A lysine near the C-terminus of the target, an HTH arsR-type domain-containing protein, was the most distinctive residue of the site. It projected from a helix into a cluster of acidic side chains supplied by both the heavy chain (HC) and the light chain (LC) of the binder, an antibody Fv. All structures were predicted, and all changes in binding were computed from them rather than measured.

Target sequence: MVQFVHPARQDITLAGVLAALADPARLMIVKSLIGQKDCMSCTAAAPCPDMAKSTLSNHFRVLREAGLIHTTKQGVEHRNAVRVADINARFPGLLKTILKHADE

Starting design: VH: QVQLVQSGAEVKKPGASVKVSCKASGYTFRFGVMNWMRQAPGQGLEWMGWIDPNVPDTTYADKFQGRVTFTLDTSISTAYMELSRLRSDDTAVYYCARDYYDYNLDFYIDIWGQGTLVTVSS VL: DVVMTQSPLSLPVTLGQPASISCRSSQSLVAGAGDTYLHWYLQKPGQSPQLLIYELSNRFSGVPDRFSGSGSGTDFTLKISRVEAEDVGVYYCMQDFILPYTFGQGTKLEIK

Backbone model:
């Protein structure tokens, strides 16, 4: 309860989304969460096991506070989901276009 | 095979509530945004809102805000729509329909349930 | 709300002849990246709607190539090159660009 604050859909800003996705690691995290449907149930490890835990945790926080992901506690692990429907409702086609060009 | 199976027809009196179920199969439930539409007899289609199982999150069309509630039971891949304080003009066929997104993020409603007739008669 | 206006509302067609259905939106359905959020559905008698065309011109899986969609930002057309008996039903255009999602009134296609 105390750990996670998520902006309401109407409070998600374009500048916040773009700033959060301007980092290659965060772009890859979002791409992985969308593309790896089973990975959303992977409670034992982060998508990027080679990255330092404090750095990975900060990337998730930045994405969460921008409104790109929703984080819930699932036992001792965290579950992260991309808020695709909310982002698409706020900015139609934005995430699709960004990720289309992000797989290089 | 992707399939949405809805609960059976219902007859209600004005002032009552109705809860329609929509059981999904053939796909990963949390990646299908579930939309609800209705169609009054001889009329067109009206969007009521959606629930995203993956977040989870709901959006209600303004016309239904305060009367409709969308819920889920993810353990059985089932979505529910409950409409309260029924009026005779709520008589319609109610549909669930999914908007399934994958890596490409192509958002469009592709698969519909068979529909549930709700009749509200005084 | 985006108003979707279809014409004609009733469309009698001779088997094997072409058919054309128009849809107009009260505002543009084109996103900044150029995608057009206009879709077409067919509701056959006694059935639920089924997707025909998504995002202006893309045929959904299993839809015959006699169906095609085209248009601009506010004016859209569904064409059937040769009407078959199985094409009978009500055709709806629909937008999911701006909440709330809205449908046209429907065009009932019949064989005369």
């Amino acid at each position: 309860m105390v750990q996670f604050v998520h902006p309401a859909r109407q409070d998600i800003t374009l500048a916040g989304v773009l700033a959060a996705l301007a980092d290659p690691a965060r772009l890859m995290i979002v791409k992985s969460l969308i593309g790896q449907k089973d990975c959303m149930s992977c409670t034992a490890a982060a998508p990027c096991p080679d990255m330092a835990k404090s750095t990975l945790s900060n990337h998730f926080r930045v994405l969460r506070e921008a409104g790109l992901i929703h984080t819930t506690k699932q036992g001792v692990e965290h579950r992260n989901a991309v808020r695709v429907a909310d982002i698409n409702a706020r900015f139609p086609g934005l995430l699709k276009t960004i990720l289309k060009h992000a797989d290089e | 095979q992707v399939q949405l199976v809805q609960s059976g027809a219902e007859v209600k009196k004005p002032g009552a509530s109705v809860k329609v179920s929509c059981k999904a199969s053939g796909y990963t439930f949390r990646f299908g945004v579930m939309n609800w539409m209705r169609q009054a007899p001889g009329q067109g289609l009206e969007w009521m809102g959606w629930i995203d199982p993956n977040v989870p999150d709901t959006t209600y069309a303004d016309k239904f805000q305060g009367r409709v509630t969308f819920t889920l039971d993810t353990s059985i891949s089932t979505a529910y729509m409950e409409l309260s304080r029924l009026r005779s003009d709520d008589t319609a066929v109610y549909y669930c329909a999914r908007d399934y997104y994958d890596y490409n993020l192509d958002f469009y409603i592709d698969i519909w349930g068979q529909g549930t007739l709700v009749t509200v008669s005084s | 709300d985006v108003v979707m206006t279809q014409s004609p509302l009733s469309l009698p067609v001779t088997l094997g002849q072409p058919a054309s259905i128009s849809c107009r939106s009260s505002q543009s359905l084109v996103a900044g990246a150029g995608d057009t959020y206009l879709h077409w559905y067919l509701q056959k008698p006694g059935q639920s709607p089924q997707l025909l065309i998504y995002e202006l011109s893309n045929r959904f899986s299993g839809v015959p190539d006699r169906f095609s969609g085209s248009g601009s930002g506010t004016d859209f057309t569904l064409k059937i090159s040769r009407v078959e008996a199985e094409d009978v039903g009500v055709y709806y255009c629909m937008q999911d660009f701006i909440l709330p999602y809205t449908f046209g009134q429907g065009t009932k296609l019949e064989i005369k």

Residues were numbered sequentially along each chain, not by an antibody convention. In the starting complex, that lysine, target Lys96, formed salt bridges with HC Asp106, LC Asp35 and LC Glu55. CDR-H3 lay against target Ile34, Val84 and Leu95, and CDR-H2 reached target His70, Arg79 and Ala85. Each variant was built on, and compared with, the best design up to that point, called the working design.

The first variant combined HC Y101I in CDR-H3 with LC L99W in CDR-L3. HC Tyr101 had rested on target Val84, and LC Leu99 on target Ala89. Adding these substitutions was predicted to make binding weaker. The variant could not be placed reliably on the target, so its contacts were unknown. Isoleucine may have lacked the reach of tyrosine, or tryptophan may have crowded the helix, but the two effects could not be separated.

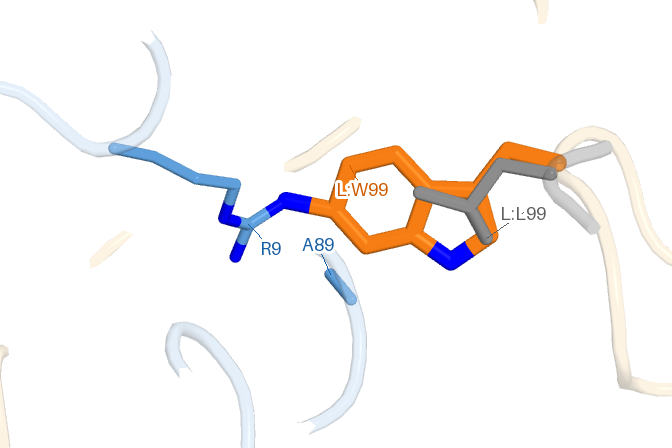
LC L99W is shown near target Arg9 and Ala89, with the old side chain in gray, the new one in orange and target residues in blue. These views use one predicted model apiece and draw its polar contacts as dashes; the text counts only contacts that most of the models share.

HC N104E and F107V both altered CDR-H3, where Asn104 had grazed target Lys96 and Phe107 had covered target Val84, Ala85 and Asn88. The computed call for this pair was a loss of binding. No dependable bound structure emerged. A glutamate near a lysine could in principle add attraction, but any such benefit may have been outweighed by replacing a broad ring with a short, branched side chain.

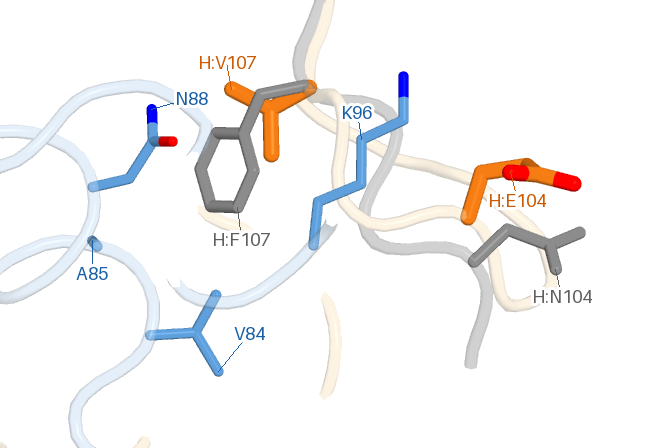
HC F107V and N104E are overlaid on the working design's pose beside target Val84, Ala85, Asn88 and Lys96.

In CDR-H2, HC P53A was paired with HC D57I. The proline had made no lasting contact with the target, whereas the aspartate had sat close to another negative charge, target Asp86. Relative to the working design, the pair did not appreciably alter the predicted association, and it was not kept. HC Ile57 only brushed target Arg83 and Asp86, HC Ala53 stayed clear of the target, and HC Arg30 gained contact with target Asp38. The repulsion may have cost little to begin with, as is common for charges exposed to water.

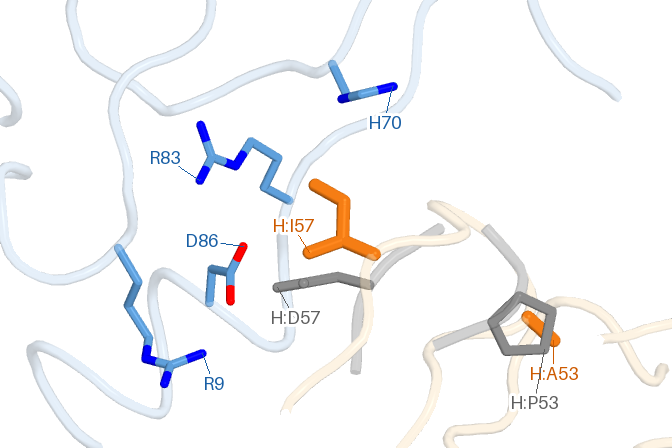
HC D57I and P53A are shown with target Arg9, His70, Arg83 and Asp86.

The next variant carried HC T58Y in CDR-H2 with HC Y103S and N104W in CDR-H3. HC Tyr103 had lain against target Ile34 and Gly35, while HC Thr58 and Asn104 had made marginal contact with target Arg9 and Lys96, respectively. Here the substitutions lowered predicted binding, and the position of the Fv became uncertain. Serine probably could not cover the surface that tyrosine had, although either new aromatic ring might also have fitted poorly.

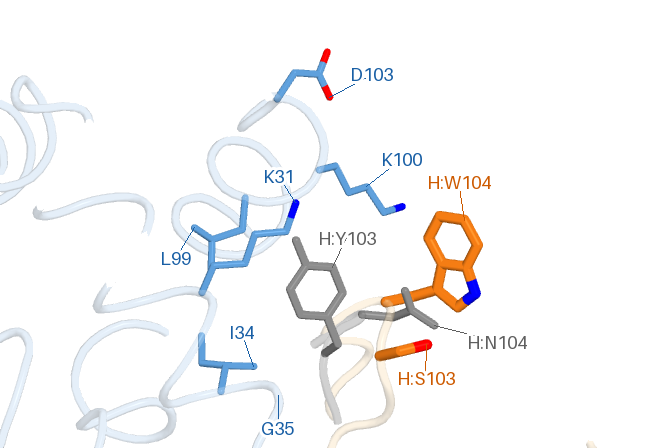
HC Y103S and N104W are shown with target residues including Ile34, Gly35 and Leu99.

HC F31L in CDR-H1 was tested with HC L105D in CDR-H3. The phenylalanine had leaned on target Lys37, and the leucine had nestled among target Ile34, Val84, Leu95 and Lys96. Adding this pair was expected to weaken binding. The model found no trustworthy arrangement of the complex. A likely cause was the cost of stripping water from a carboxylate in a largely nonpolar patch, though the CDR-H1 substitution may have contributed.

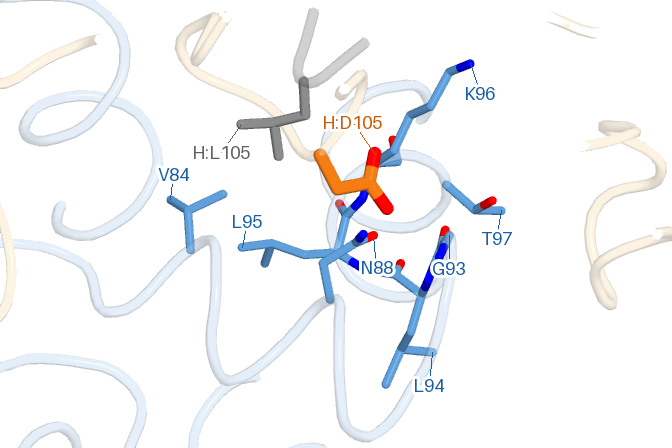
HC L105D is overlaid on the working design's pose among target residues including Val84, Leu95 and Lys96.

HC F107Q was examined alone, replacing the CDR-H3 ring that had covered target Val84, Ala85 and Asn88. The prediction for this substitution was a loss of binding, with no well-defined pose. Glutamine offered comparable length but ended in a polar amide. Together with the earlier variant containing valine here, the result suggested that this part of the target favored a large hydrophobic face.

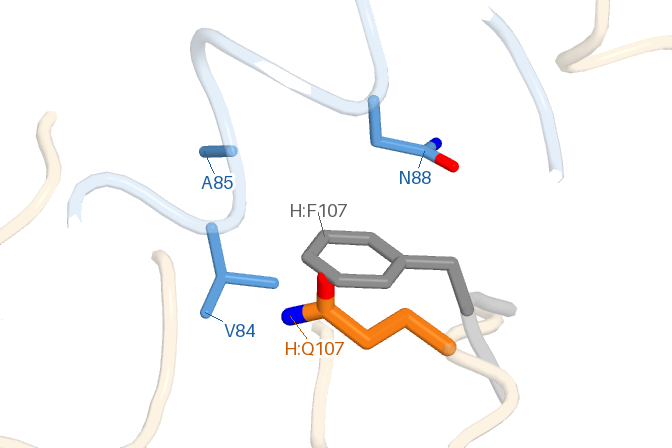
HC F107Q is overlaid on the working design's pose next to target Val84, Ala85 and Asn88.

Another variant joined HC R30W in CDR-H1 to HC Y101I. HC Arg30 had been near the similarly charged target Arg79, and HC Tyr101 had contacted target Val84. Compared with the working design, the pair weakened the modelled association. The complex was too uncertain for new contacts to be assigned. Any relief of charge repulsion was evidently insufficient, and the recurrence of Y101I cast suspicion on losing the tyrosine, without isolating it as the cause.

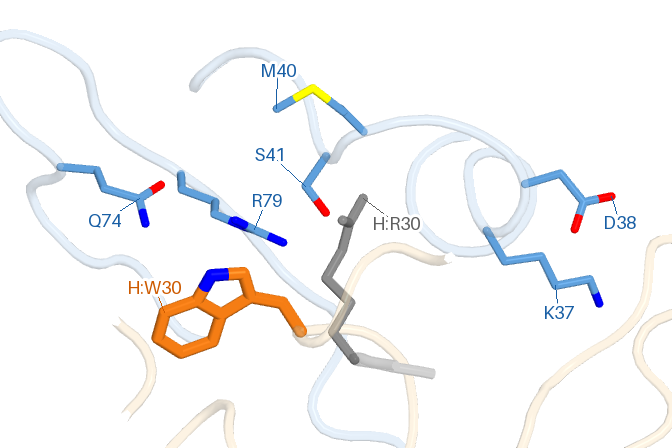
HC R30W is shown with target residues including Lys37, Asp38 and Arg79.

HC N54S shortened a CDR-H2 residue that had formed a backbone hydrogen bond with target Arg79, on a strand. Here the single substitution reduced predicted binding and left the Fv without a reliable placement. The contacts did not explain this, since serine is also small, polar and able to form hydrogen bonds. The starting sequence remained the working design.

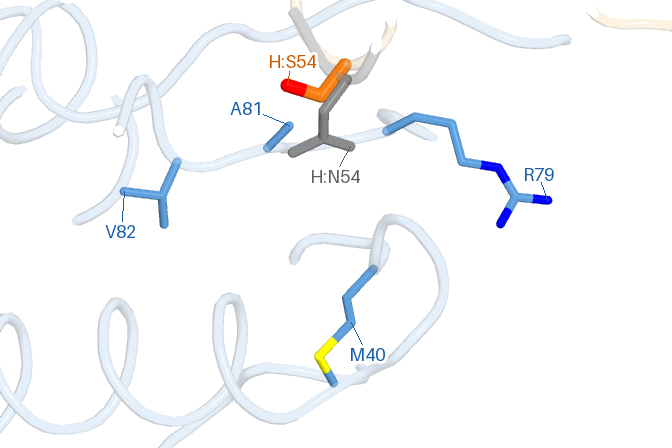
HC N54S is shown with target Met40, Arg79, Ala81 and Val82.

HC F31T, T59S and Y101W altered each of the HC loops. HC Phe31 had contacted target Lys37, HC Thr59 had both touched and hydrogen-bonded to target Arg9, and HC Tyr101 had met target Val84. Introducing these substitutions was predicted to make binding weaker. No credible pose was obtained. Lost nonpolar surface at the first two positions and excess bulk at the third were both plausible causes.

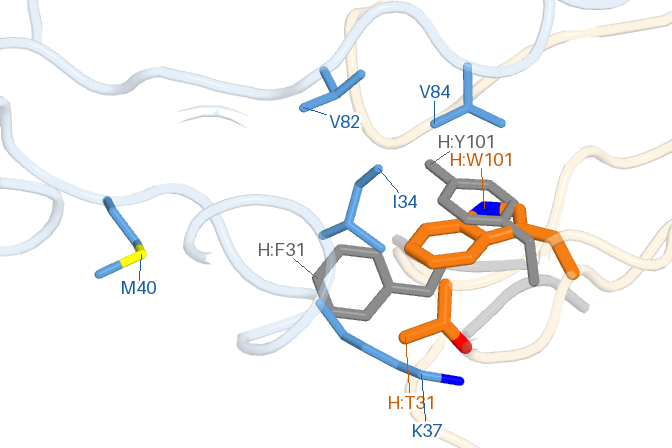
HC Y101W and F31T are shown with target residues including Ile34, Lys37 and Val84.

LC A31D, G32L and Y37Q all fell in CDR-L1. LC Ala31 had skimmed target Pro92, LC Tyr37 had lightly touched target Pro92 and Gly93, and LC Gly32 had lacked a consistent partner. The computed call for this set was a large gain in binding, and it became the working design. LC Asp31 now pressed against target Pro92 and Gly93. LC Leu32 covered target Pro92, Gly93 and Leu94, made a hydrogen bond between its own backbone and that of Pro92, and formed a backbone hydrogen bond with target Thr97. LC Gln37 had no persistent contact. Elsewhere, LC Ala33 reached target Gly93 and HC Arg30 reached target Cys39. Replacing a flexible glycine with leucine may have steadied CDR-L1 while supplying a nonpolar partner for the target loop, although no variant separated its contribution from those of the other substitutions.

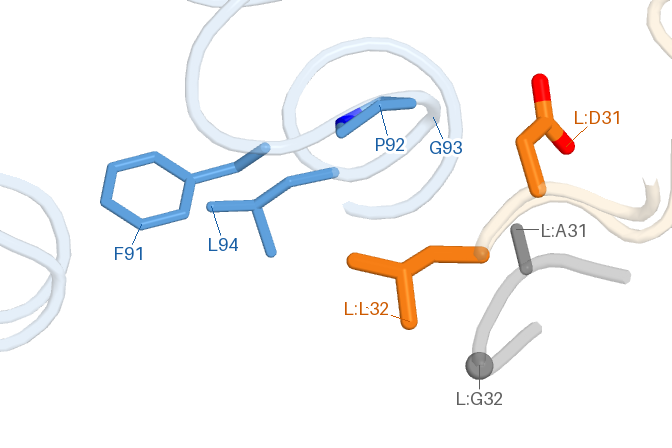
LC G32L and A31D are shown with target Phe91, Pro92, Gly93 and Leu94.

On this background, HC F31H replaced the CDR-H1 phenylalanine that had leaned on target Lys37. Relative to the working design, it strengthened the predicted association and was carried forward. HC His31 made only glancing contact with target Gln36 and Lys37, while HC Asn54 gained contact with target Ala81 and HC Val55 lost contact with target His70. A smaller, more polar ring may have suited this polar target loop, but the contacts gave no clear reason for the gain.

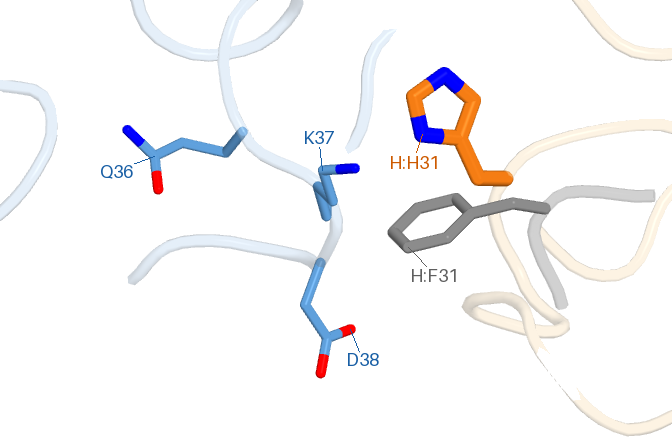
HC F31H is shown with target Gln36, Lys37 and Asp38.

HC D57I was then tested by itself, at a stage when the CDR-H2 aspartate had no stable contact with the target. Here the substitution kept predicted binding roughly steady and was not adopted. HC Ile57 settled against target Asp86, and HC Val55 regained target His70. As with the earlier variant containing D57I, a hydrocarbon side chain beside a charged target residue probably offered little useful burial.

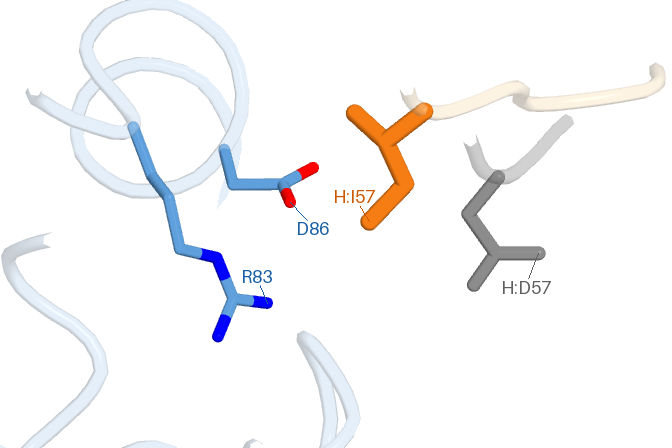
HC D57I is shown with target Arg83 and Asp86.

HC P53T and N54S changed adjacent CDR-H2 residues. The proline had remained out of regular contact with the target, and the asparagine now rested on target Ala81. Adding the pair was predicted to make binding tighter, and both substitutions entered the working design. HC Ser54 formed a backbone hydrogen bond with target Arg79 and HC Val55 again met target His70, while HC Thr53 found no steady partner. N54S alone had been unfavorable in the starting design, so its effect appeared to depend on context. Removing proline may have let the loop accommodate serine, but the intervening CDR-L1 and CDR-H1 substitutions could also have made the difference.

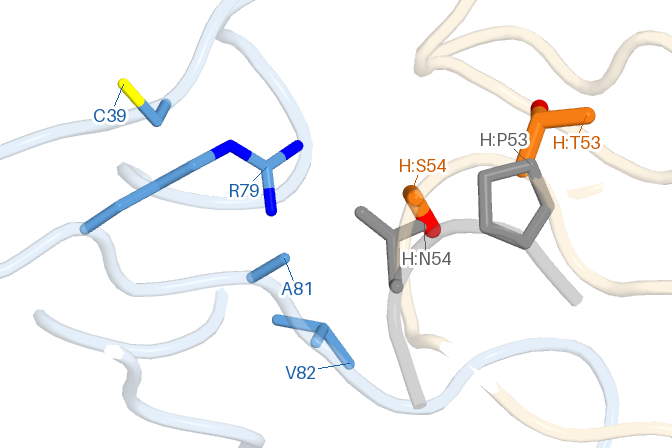
HC N54S and P53T are shown with target Cys39, Arg79, Ala81 and Val82.

In CDR-L3, LC F97L replaced a ring that had lain against target Pro92. The computed call was essentially no change in binding, and phenylalanine was retained. Leucine preserved the proline contact, LC Leu32 additionally touched target Phe91, and HC Val55 parted from target Arg83. Nonpolar surface, whether aromatic or aliphatic, appeared sufficient at this position.

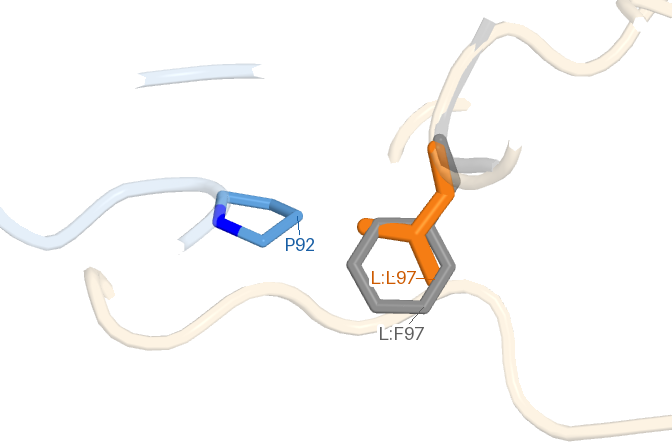
LC F97L is shown with target Pro92.

HC H31W enlarged the CDR-H1 histidine, which by then lightly touched target Ile34, Gln36 and Lys37. Compared with the working design, it left the modelled association about the same, so histidine stayed. Tryptophan made fuller contact with target Ile34 and Lys37, but HC Thr28 lost its contact with that lysine. The larger ring may simply have traded one interaction for another.

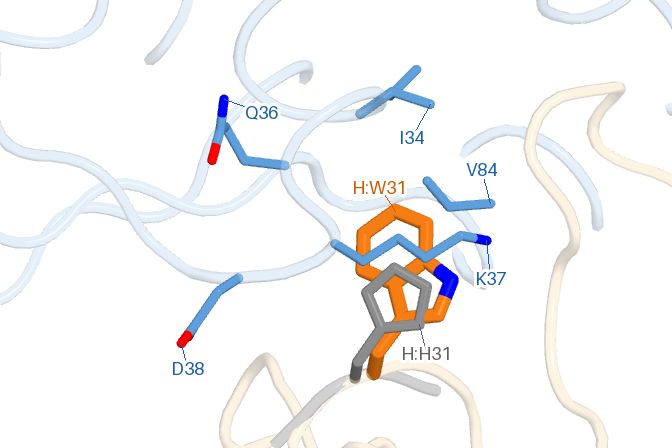
HC H31W is shown with target residues including Ile34, Gln36 and Lys37.

HC R30E, S54D and L105E placed an acidic residue in each HC loop. HC Arg30 and Ser54 had each made a backbone hydrogen bond with target Arg79, and Arg30 had also lain against it despite their shared charge. HC Leu105 had occupied the patch formed by target Ile34, Val84, Leu95 and Lys96. Here the substitutions lowered predicted binding sharply, and none was kept. Both backbone hydrogen bonds survived, and HC Asp54 added a salt bridge with target Arg79. HC Glu105, however, touched target Ile34, Lys96 and Leu99 and no longer reached Val84 or Leu95. Charge in this hydrophobic patch was the likeliest cause, in agreement with the variant containing L105D, although neither substitution was tested alone.

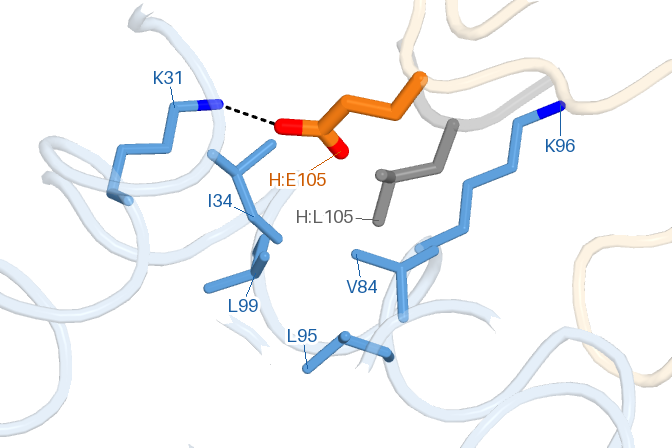
HC L105E is shown with target residues including Ile34, Val84, Leu95, Lys96 and Leu99.

The best design overall carried HC F31H, P53T and N54S together with LC A31D, G32L and Y37Q. It was predicted to bind far better than the starting design, and its interface was modelled with moderate confidence.

Final design: VH: QVQLVQSGAEVKKPGASVKVSCKASGYTFRHGVMNWMRQAPGQGLEWMGWIDTSVPDTTYADKFQGRVTFTLDTSISTAYMELSRLRSDDTAVYYCARDYYDYNLDFYIDIWGQGTLVTVSS VL: DVVMTQSPLSLPVTLGQPASISCRSSQSLVDLAGDTQLHWYLQKPGQSPQLLIYELSNRFSGVPDRFSGSGSGTDFTLKISRVEAEDVGVYYCMQDFILPYTFGQGTKLEIK

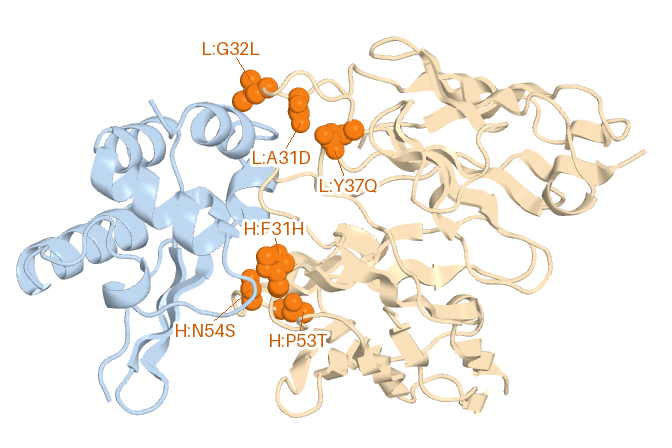
The whole final complex is shown with the target in pale blue, the binder in pale orange and the side chains that differ from the start as orange spheres.

Overall, the predictions favored a hydrophobic CDR-H3 center, with HC Leu105 among target Ile34, Val84 and Leu95, HC Tyr101 on target Val84, and HC Phe107 on target Ala85. Every variant that altered these positions lost predicted binding, though only Phe107 was tested alone. HC Asp106 and LC Asp35 kept their salt bridges with target Lys96, suggesting a role for acidic side chains there, but neither was varied. The largest computed gain came when CDR-L1 engaged target Pro92 through Leu94, with aspartate at LC position 31 and leucine at 32, accompanied by glutamine at 37.

Toward the edges, the predictions favored histidine or tryptophan at HC position 31, and serine at HC position 54 near target Arg79 when paired with threonine at 53. They accepted either phenylalanine or leucine at LC position 97 and gave no reward for isoleucine at HC position 57. They argued against small or polar replacements for the CDR-H3 aromatic residues, and above all against negative charge at HC position 105, even when a salt bridge was gained elsewhere.